# Varying a minibinder against MaoC domain protein dehydratase

Our target is MaoC domain protein dehydratase from Enterobacterales.

Target sequence: MQDENYSSDYVNMTGTYPIESDIGDTTLPKLYMDDLKVGQVFYSSEYYVSAEEITDFSTRYDPQPFHMDDKLAKESIFRGLAASGWHTVSITMNLLVKCLPLAHGIIGKGVENITWFRPTRPGDVLRIKAKITGIDISPGRPDRAMMSVHIFTIGQDNKIRQELIGKLLIFKGCTESKAM

Starting binder: MDDDEFALSPKEQVIIMIKEEFYLNIPDVKYHAPFSEFKKKLSKYSEDELKIIKDRLIEQGDFQLVIDAIR

Computed backbone of the complex, before any changes:
């Protein structure tokens, strides 16, 4: 029982709820074009990959035997259960959303040059490194730009699973009348 | 199970390590390219030469050595 009062530091019901700590969890500030610059690097938290999620994803989206059945996967060129490459991309998006909180969300105009270097396996712990490599103001639309981001998905062994280049739409911040 | 044998040759593994370190840390983004282009430019080197380039980049920050290698 982790709620035992053996931690005598229990807040004395002073009205300082753990809720304020929980709800007030710092969210990353929302990012607009002016908050972003070429060369900036973002690092994600970690994502644990379970065999169950590999099977769930593959059954729905990439129903190949070596992504759904470890026995059959052992007889394949993967020599063991492997996540779909598209599952690894989806996990990459999960991590990107969390470490790159664009104010209007991650709005993808394109993905270029997806390369899978090694399979993602049950028990892998993934993280990403994402670097802004370009910000191109849209002609005739100075309120927005196309942002290019190089993204590496890396396992617990420090070996790269995949890379891709995201083409993301970003926007200027609100033209607030704060000078008023 | 050696997943490197499946996905990347030993030489390719060194090249991607160079690419990651170089691209994440170099300020000038004109050198950013997809892995296939980066690999093509470095393919003229042996695996041992690439390990030397990698070690100098990671341990000494020698970005110029990589810039010269990919010309």
């Amino acid at each position: 029982m982790q709620d035992e009062n053996y931690s005598s530091d229990y807040v004395n019901m002073t009205g300082t709820y753990p809720i304020e700590s929980d709800i007030g969890d710092t969210t990353l500030p929302k990012l607009y074009m002016d908050d972003l610059k070429v060369g900036q690097v973002f690092y994600s938290s970690e994502y644990y990959v379970s065999a169950e999620e590999i099977t769930d994803f593959s059954t729905r989206y990439d129903p190949q035997p070596f992504h759904m059945d470890d026995k059959l996967a052992k007889e394949s060129i993967f020599r063991g259960l492997a996540a779909s490459g598209w599952h690894t991309v989806s996990i990459t998006m999960n991590l990107l959303v969390k470490c790159l909180p664009l104010a209007h969300g991650i709005i993808g105009k394109g993905v270029e040059n997806i390369t899978w270097f090694r399979p993602t396996r049950p028990g892998d712990v993934l993280r990403i490194k994402a670097k802004i490599t370009g910000i191109d103001i849209s002609p005739g639309r100075p309120d927005r730009a196309m942002m290019s981001v190089h993204i590496f998905t890396i396992g617990q062994d420090n070996k790269i699973r995949q890379e891709l280049i995201g083409k993301l739409l970003i926007f200027k911040g609100c033209t607030e009348s704060k000078a008023m | 199970m050696d997943d490197d044998e499946f996905a990347l040759s030993p030489k390719e593994q060194v090249i991607i390590m160079i690419k990651e370190e170089f691209y994440l840390n170099i300020p000038d983004v004109k050198y950013h390219a997809p892995f296939s282009e980066f690999k093509k430019k470095l393919s003229k080197y042996s695996e041992d030469e690439l390990k030397i380039i990698k070690d100098r980049l990671i341990e000494q920050g020698d970005f110029q050595l990589v810039i010269d290698a990919i010309r």

Every structure and outcome here comes from computational prediction of the interface, rather than from measurement.

## Met1Ile + Leu24Glu

We begin with the starting binder as the reference. Its Met1 touches target Arg79 and Arg121, and Leu24, in helix 1, touches target Lys129. With these mutations, predicted binding is about unchanged, so the reference stays. Glu24 forms a salt bridge with Lys129, perhaps offsetting the packing lost at position 1.

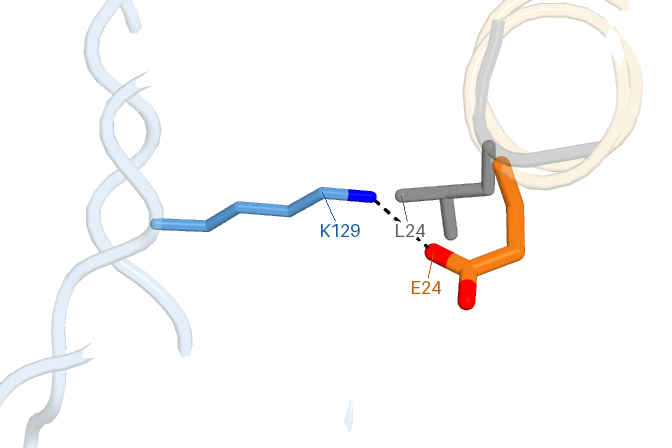
Leu24Glu beside target Lys129, with the old binder on the new pose, the old side chain gray, the new orange and the target blue. The close-ups each come from a single predicted structure, whose polar contacts are dashed; the text counts only contacts that most of the models share.

## Glu5Trp + Phe35Asn

Binder Glu5, in the opening loop, has no steady partner. Phe35, in helix 2, touches target Phe117, and its backbone hydrogen-bonds to target Glu163. Against the reference, this candidate is predicted to be weaker. Its placement is uncertain, so lost aromatic packing is only a possible cause.

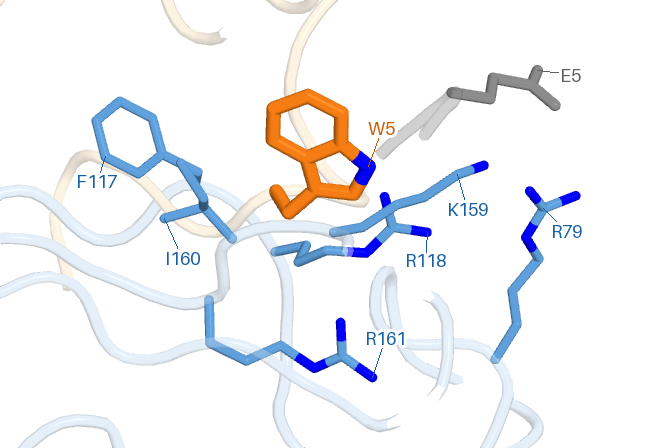
Glu5Trp, laid onto the earlier pose, near target Phe117, Arg118 and Lys159.

## Phe6Ile + Pro34Leu

In the binder's loops, Phe6 rests on target Ile77, Phe78 and Pro119, and Pro34 on target Asn113. Introducing this pair is expected to lower binding. No reliable pose emerges; either the aromatic ring or proline's rigidity may be missed.

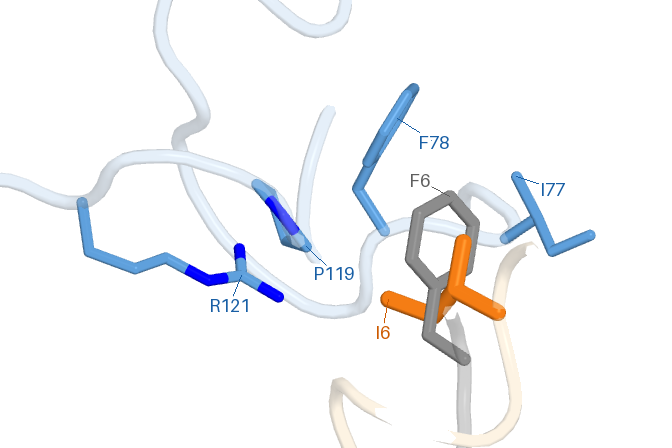
Phe6Ile with target Ile77, Phe78 and Pro119.

## Phe6Met + Leu8Phe

Binder Phe6 leans on that same hydrophobic patch, and nearby Leu8 on target Phe117. Under these mutations, the modelled interface is about as strong, and we keep the reference. Both replacements retain those partners, suggesting some tolerance for other large hydrophobic side chains.

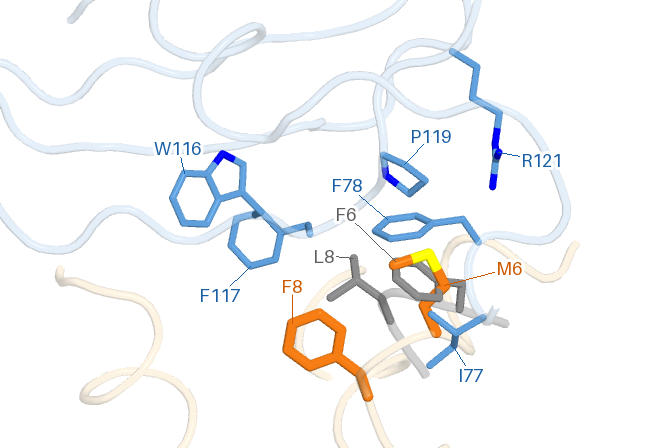
Phe6Met + Leu8Phe with target Ile77, Phe78, Phe117 and Pro119.

## Ile16Thr + Val29Arg

Ile16, in binder helix 1, touches target Phe117 and Ile160. Val29, in the following loop, touches target Val38 and Thr133. Relative to the reference, predicted binding deteriorates. The pose is unresolved, but polar replacements plausibly suit these largely nonpolar contacts poorly.

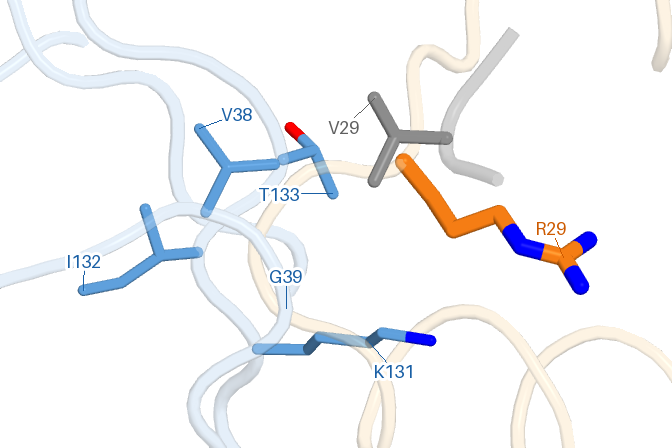
Val29Arg, laid onto the earlier pose, near target Val38, Lys131 and Thr133.

## Ile16Val + His32Gln

Now we shorten binder Ile16, over target Phe117 and Ile160, and replace loop residue His32, which touches target Lys131 and Thr133. Versus the reference, the prediction is weaker binding. Without a dependable pose, contacts cannot tell us why.

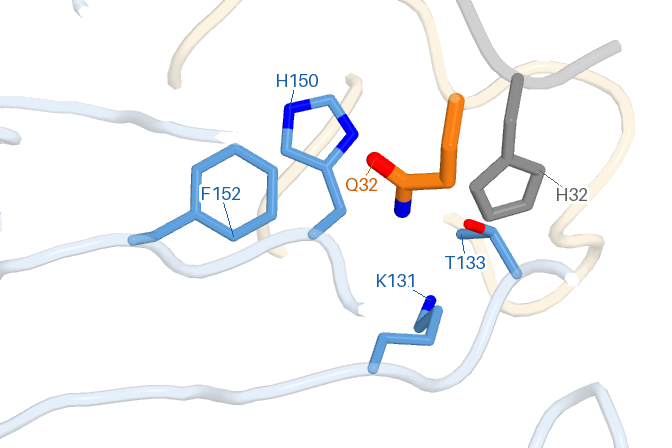
His32Gln with target Lys131, Thr133, His150 and Phe152.

## Glu5Leu + Ala7Phe

Binder Glu5 lacks a stable contact, and Ala7 only grazes target Phe117. Introducing these mutations is predicted to raise binding, and this candidate becomes the reference. The pose shifts: Leu5 meets target Phe117 and Arg118, Phe7 meets target Trp116 and Phe117, and binder Asp2 pairs with target Arg118 and Lys159. Covering the target's aromatic loop probably helps.

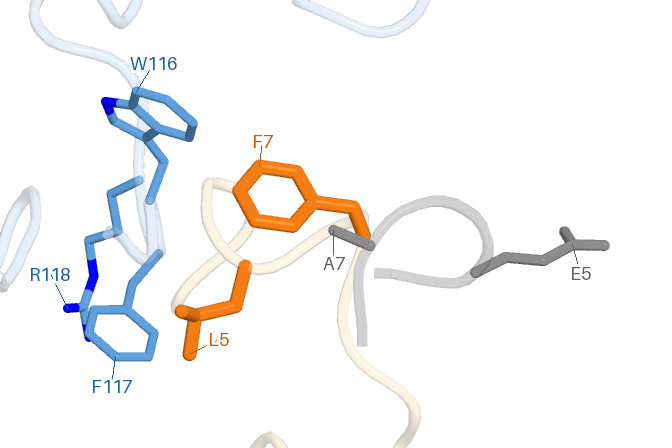
Glu5Leu + Ala7Phe with target Trp116, Phe117 and Arg118, the old binder on the new pose.

## Asp28Thr + Pro34Phe

Between the binder's helices, Asp28 brushes target Lys131, while Pro34 now touches target Asn113, His150 and Ile165. Under this pair, the computed interface weakens. Thr28 hydrogen-bonds to Lys131, but the binder moves and Phe34 finds no steady partner. Losing proline's fit may outweigh the new bond.

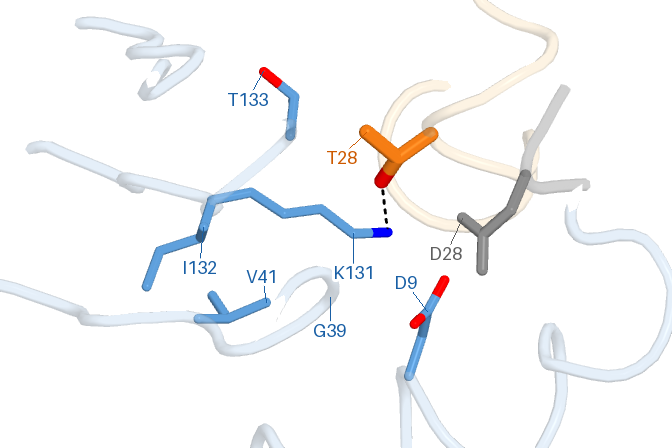
Asp28Thr with target Lys131 and Thr133.

## Leu5Glu + Asp28Leu

Binder Leu5 lies against target Phe117 and Arg118, and Asp28 skims target Lys131. Predicted binding holds roughly level, and the reference stays. Glu5 loses the packing, Leu28 adds little contact, and the opening loop's salt bridges rearrange. This hints that Phe7 matters more than Leu5.

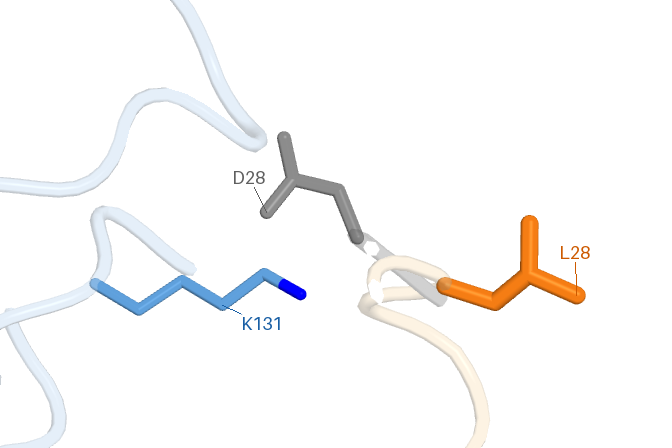
Asp28Leu beside target Lys131, the old binder on the new pose.

## Phe7Met + Pro34Ile

Binder Phe7 covers target Trp116 and Phe117, and Pro34 meets target Asn113, His150 and Ile165. Against the reference, expected binding is weaker. The pose changes and neither replacement holds a contact, so hydrophobicity alone seems insufficient without the shape.

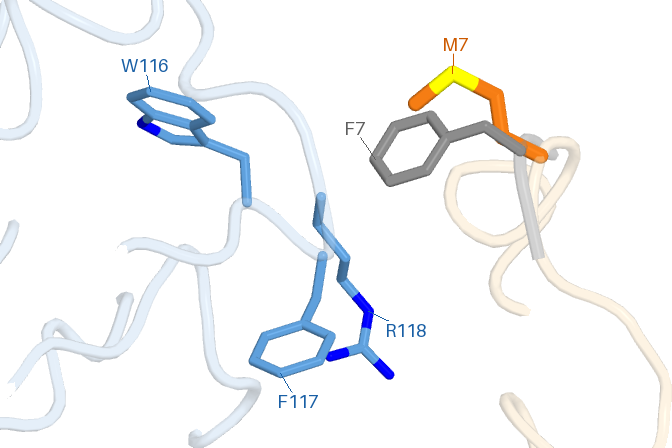
Phe7Met with target Trp116, Phe117 and Arg118.

## Leu8Phe + His32Asn

Binder Leu8 now hardly reaches target Phe117, and His32 touches target Lys131 and Phe152. Introducing this pair raises predicted binding greatly, giving us a new reference. Phe8 settles against Phe117, while Asn32 touches target Thr133 and hydrogen-bonds to target His150. Both may contribute, although Leu8Phe brings no clear gain alongside Phe6Met in the starting binder.

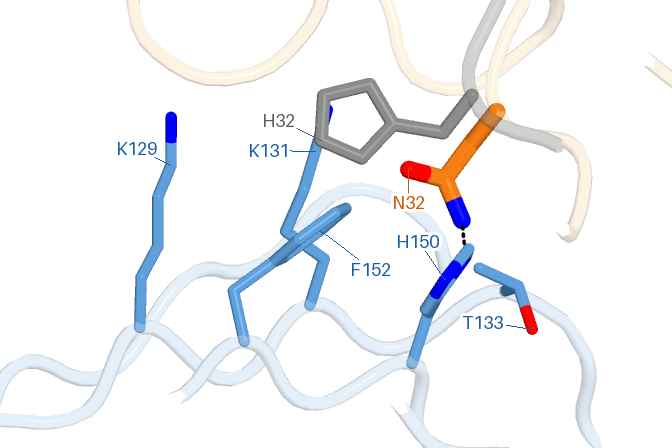
His32Asn with target Lys131, Thr133, His150 and Phe152.

## Tyr23Met + Pro27Glu

Tyr23, in binder helix 1, touches target Phe152 and makes a backbone hydrogen bond to target Lys129. Loop residue Pro27 has no regular partner. Under these mutations, the modelled interface strengthens, and we carry both forward. Met23 keeps the Phe152 contact, and Glu27 makes a backbone hydrogen bond to target Lys131, possibly using the amide hydrogen that proline lacks.

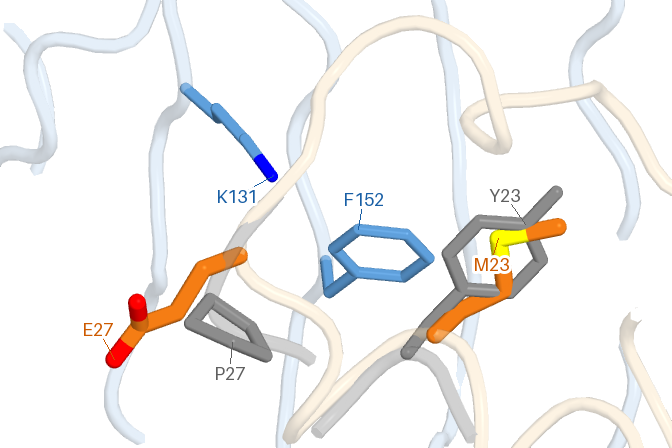
Tyr23Met + Pro27Glu with target Lys131 and Phe152.

## Ala33Lys + Pro34Lys

Just before binder helix 2, Ala33 grazes target His150 and Glu163, and Pro34 rests on target Asn113 and Ile165. Relative to the reference, predicted binding deteriorates sharply. Neither lysine finds a lasting partner, and the binder shifts. Perhaps this loop needs compact residues to stay seated.

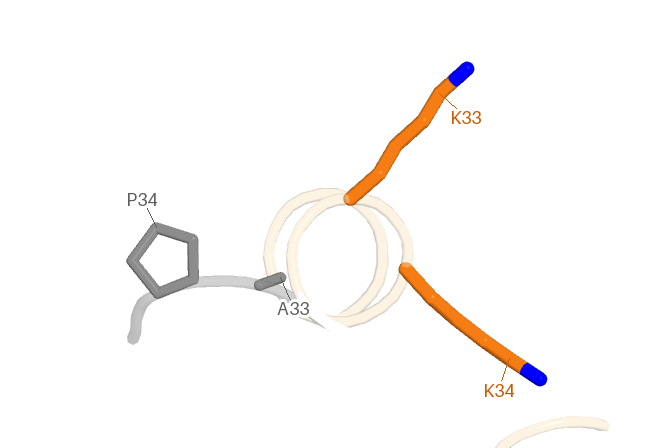
Ala33Lys + Pro34Lys, the old binder on the new pose, with no target residue close enough to draw.

## Leu5Phe + Ala33Leu

Binder Leu5 contacts target Phe117 and Arg118, while Ala33 lightly touches target His150 and Glu163. This candidate comes out weaker than the reference in the prediction. Phe5 keeps only Arg118, Leu33 gains nothing, and binder Asn32 loses its hydrogen bond to His150. The extra bulk may disturb the fit.

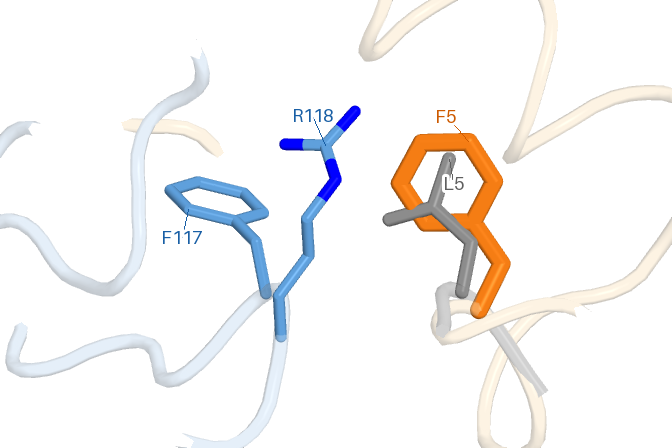
Leu5Phe with target Phe117 and Arg118.

## Asp2Gln + Phe35Trp

Binder Asp2 forms salt bridges with target Arg118 and Lys159, and Phe35 still engages target Phe117 and Glu163. Introducing these mutations is expected to lower binding greatly. The binder cannot be placed reliably; lost charge, an oversized ring or both could be responsible.

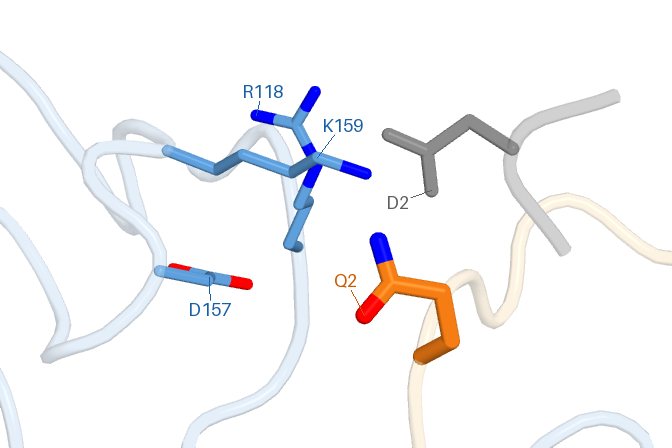
Asp2Gln, laid onto the earlier pose, near target Arg118 and Lys159.

## Lys19Tyr + Glu20Asn

In binder helix 1, Lys19 forms a salt bridge with target Glu163. Glu20 forms one with target Arg118 and also contacts target Lys159 and Ile160. Under this pair, the computed interface grows stronger, and the candidate becomes the reference. Tyr19 hydrogen-bonds to Glu163 and lies against target Phe117 and Phe152. Asn20 hydrogen-bonds to Arg118 and the backbones of target Asn158 and Ile160. Together, these contacts apparently outweigh the lost salt bridges.

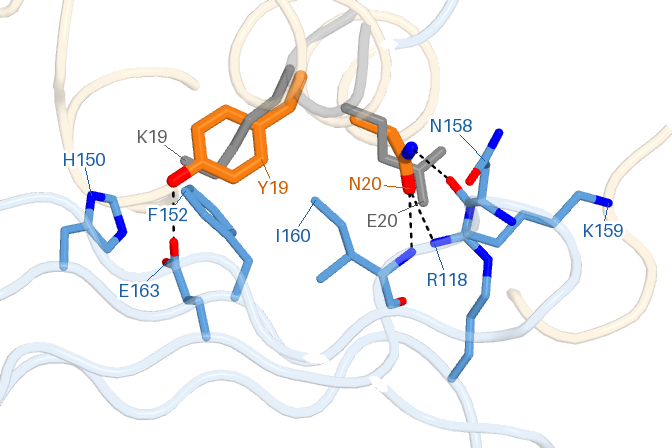
Lys19Tyr + Glu20Asn with target Arg118, Phe152, Asn158, Ile160 and Glu163.

## Asn20Ile + Asp28Glu

Binder Asn20 holds those hydrogen bonds to target Arg118, Asn158 and Ile160, while Asp28 just reaches target Lys131. Relative to the reference, predicted binding falls steeply. Ile20 touches target Phe117, Phe152 and Ile160, but its side chain cannot hydrogen-bond. Glu28 has no steady contact, and binder Asn32 loses target His150. The missing polar bonds are a likely cause.

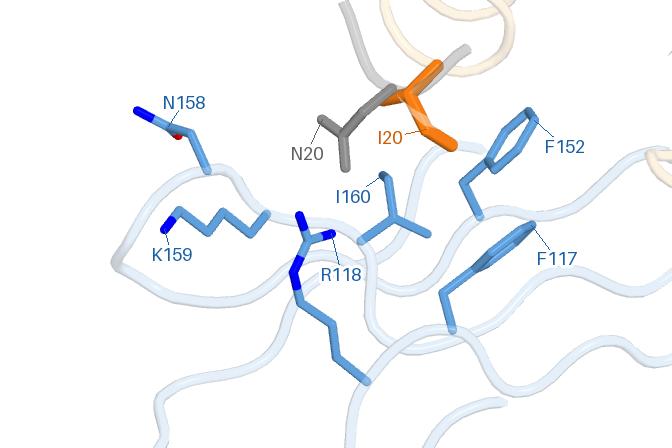
Asn20Ile with target Phe117, Arg118, Phe152, Asn158 and Ile160.

## What the target wants from a binder

The best design carries Glu5Leu + Ala7Phe + Leu8Phe + Lys19Tyr + Glu20Asn + Tyr23Met + Pro27Glu + His32Asn, and its predicted binding is far better than the starting binder's.

Final sequence: MDDDLFFFSPKEQVIIMIYNEFMLNIEDVKYNAPFSEFKKKLSKYSEDELKIIKDRLIEQGDFQLVIDAIR

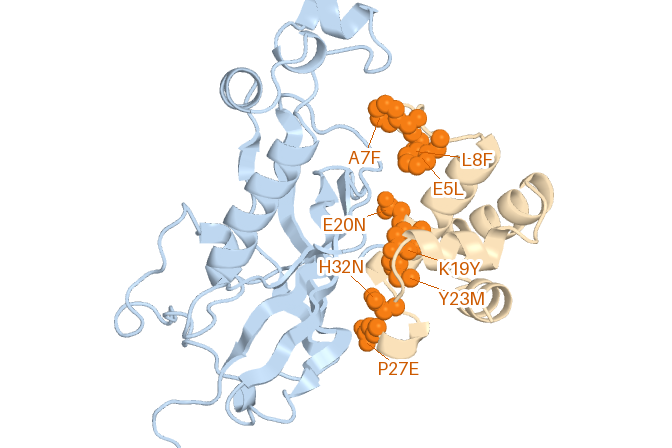
The final complex, with the target pale blue, the binder pale orange and side chains that differ from the start as orange spheres.

The predictions favor hydrophobic cover around target Phe117, supplied by binder Leu5, Phe8, Ile16, Tyr19 and Phe35, though Leu5 appears replaceable. Large nonpolar side chains also suit the flanking patches: binder Phe6 and Phe7 end up on target Ile77 and Phe78, and binder Met23 and Leu24 on target Phe152.

They also favor well-placed polar groups. Binder Tyr19 bonds to target Glu163, a short amide at binder position 20 to target Arg118 and nearby backbone, and another at 32 to target His150. Binder positions 24, 26 and 27 make backbone bonds to the target strand bearing Lys129 and Lys131, while acidic binder positions 2 and 4 face target Arg118 and Arg121.

Because the mutations come in pairs, individual blame remains an inference. Still, every candidate that replaces binder Ile16, Ala33, Pro34 or Phe35 fares worse. The predictions favor keeping those residues, and avoiding a positive charge at binder position 29 or a purely hydrophobic side chain at position 20.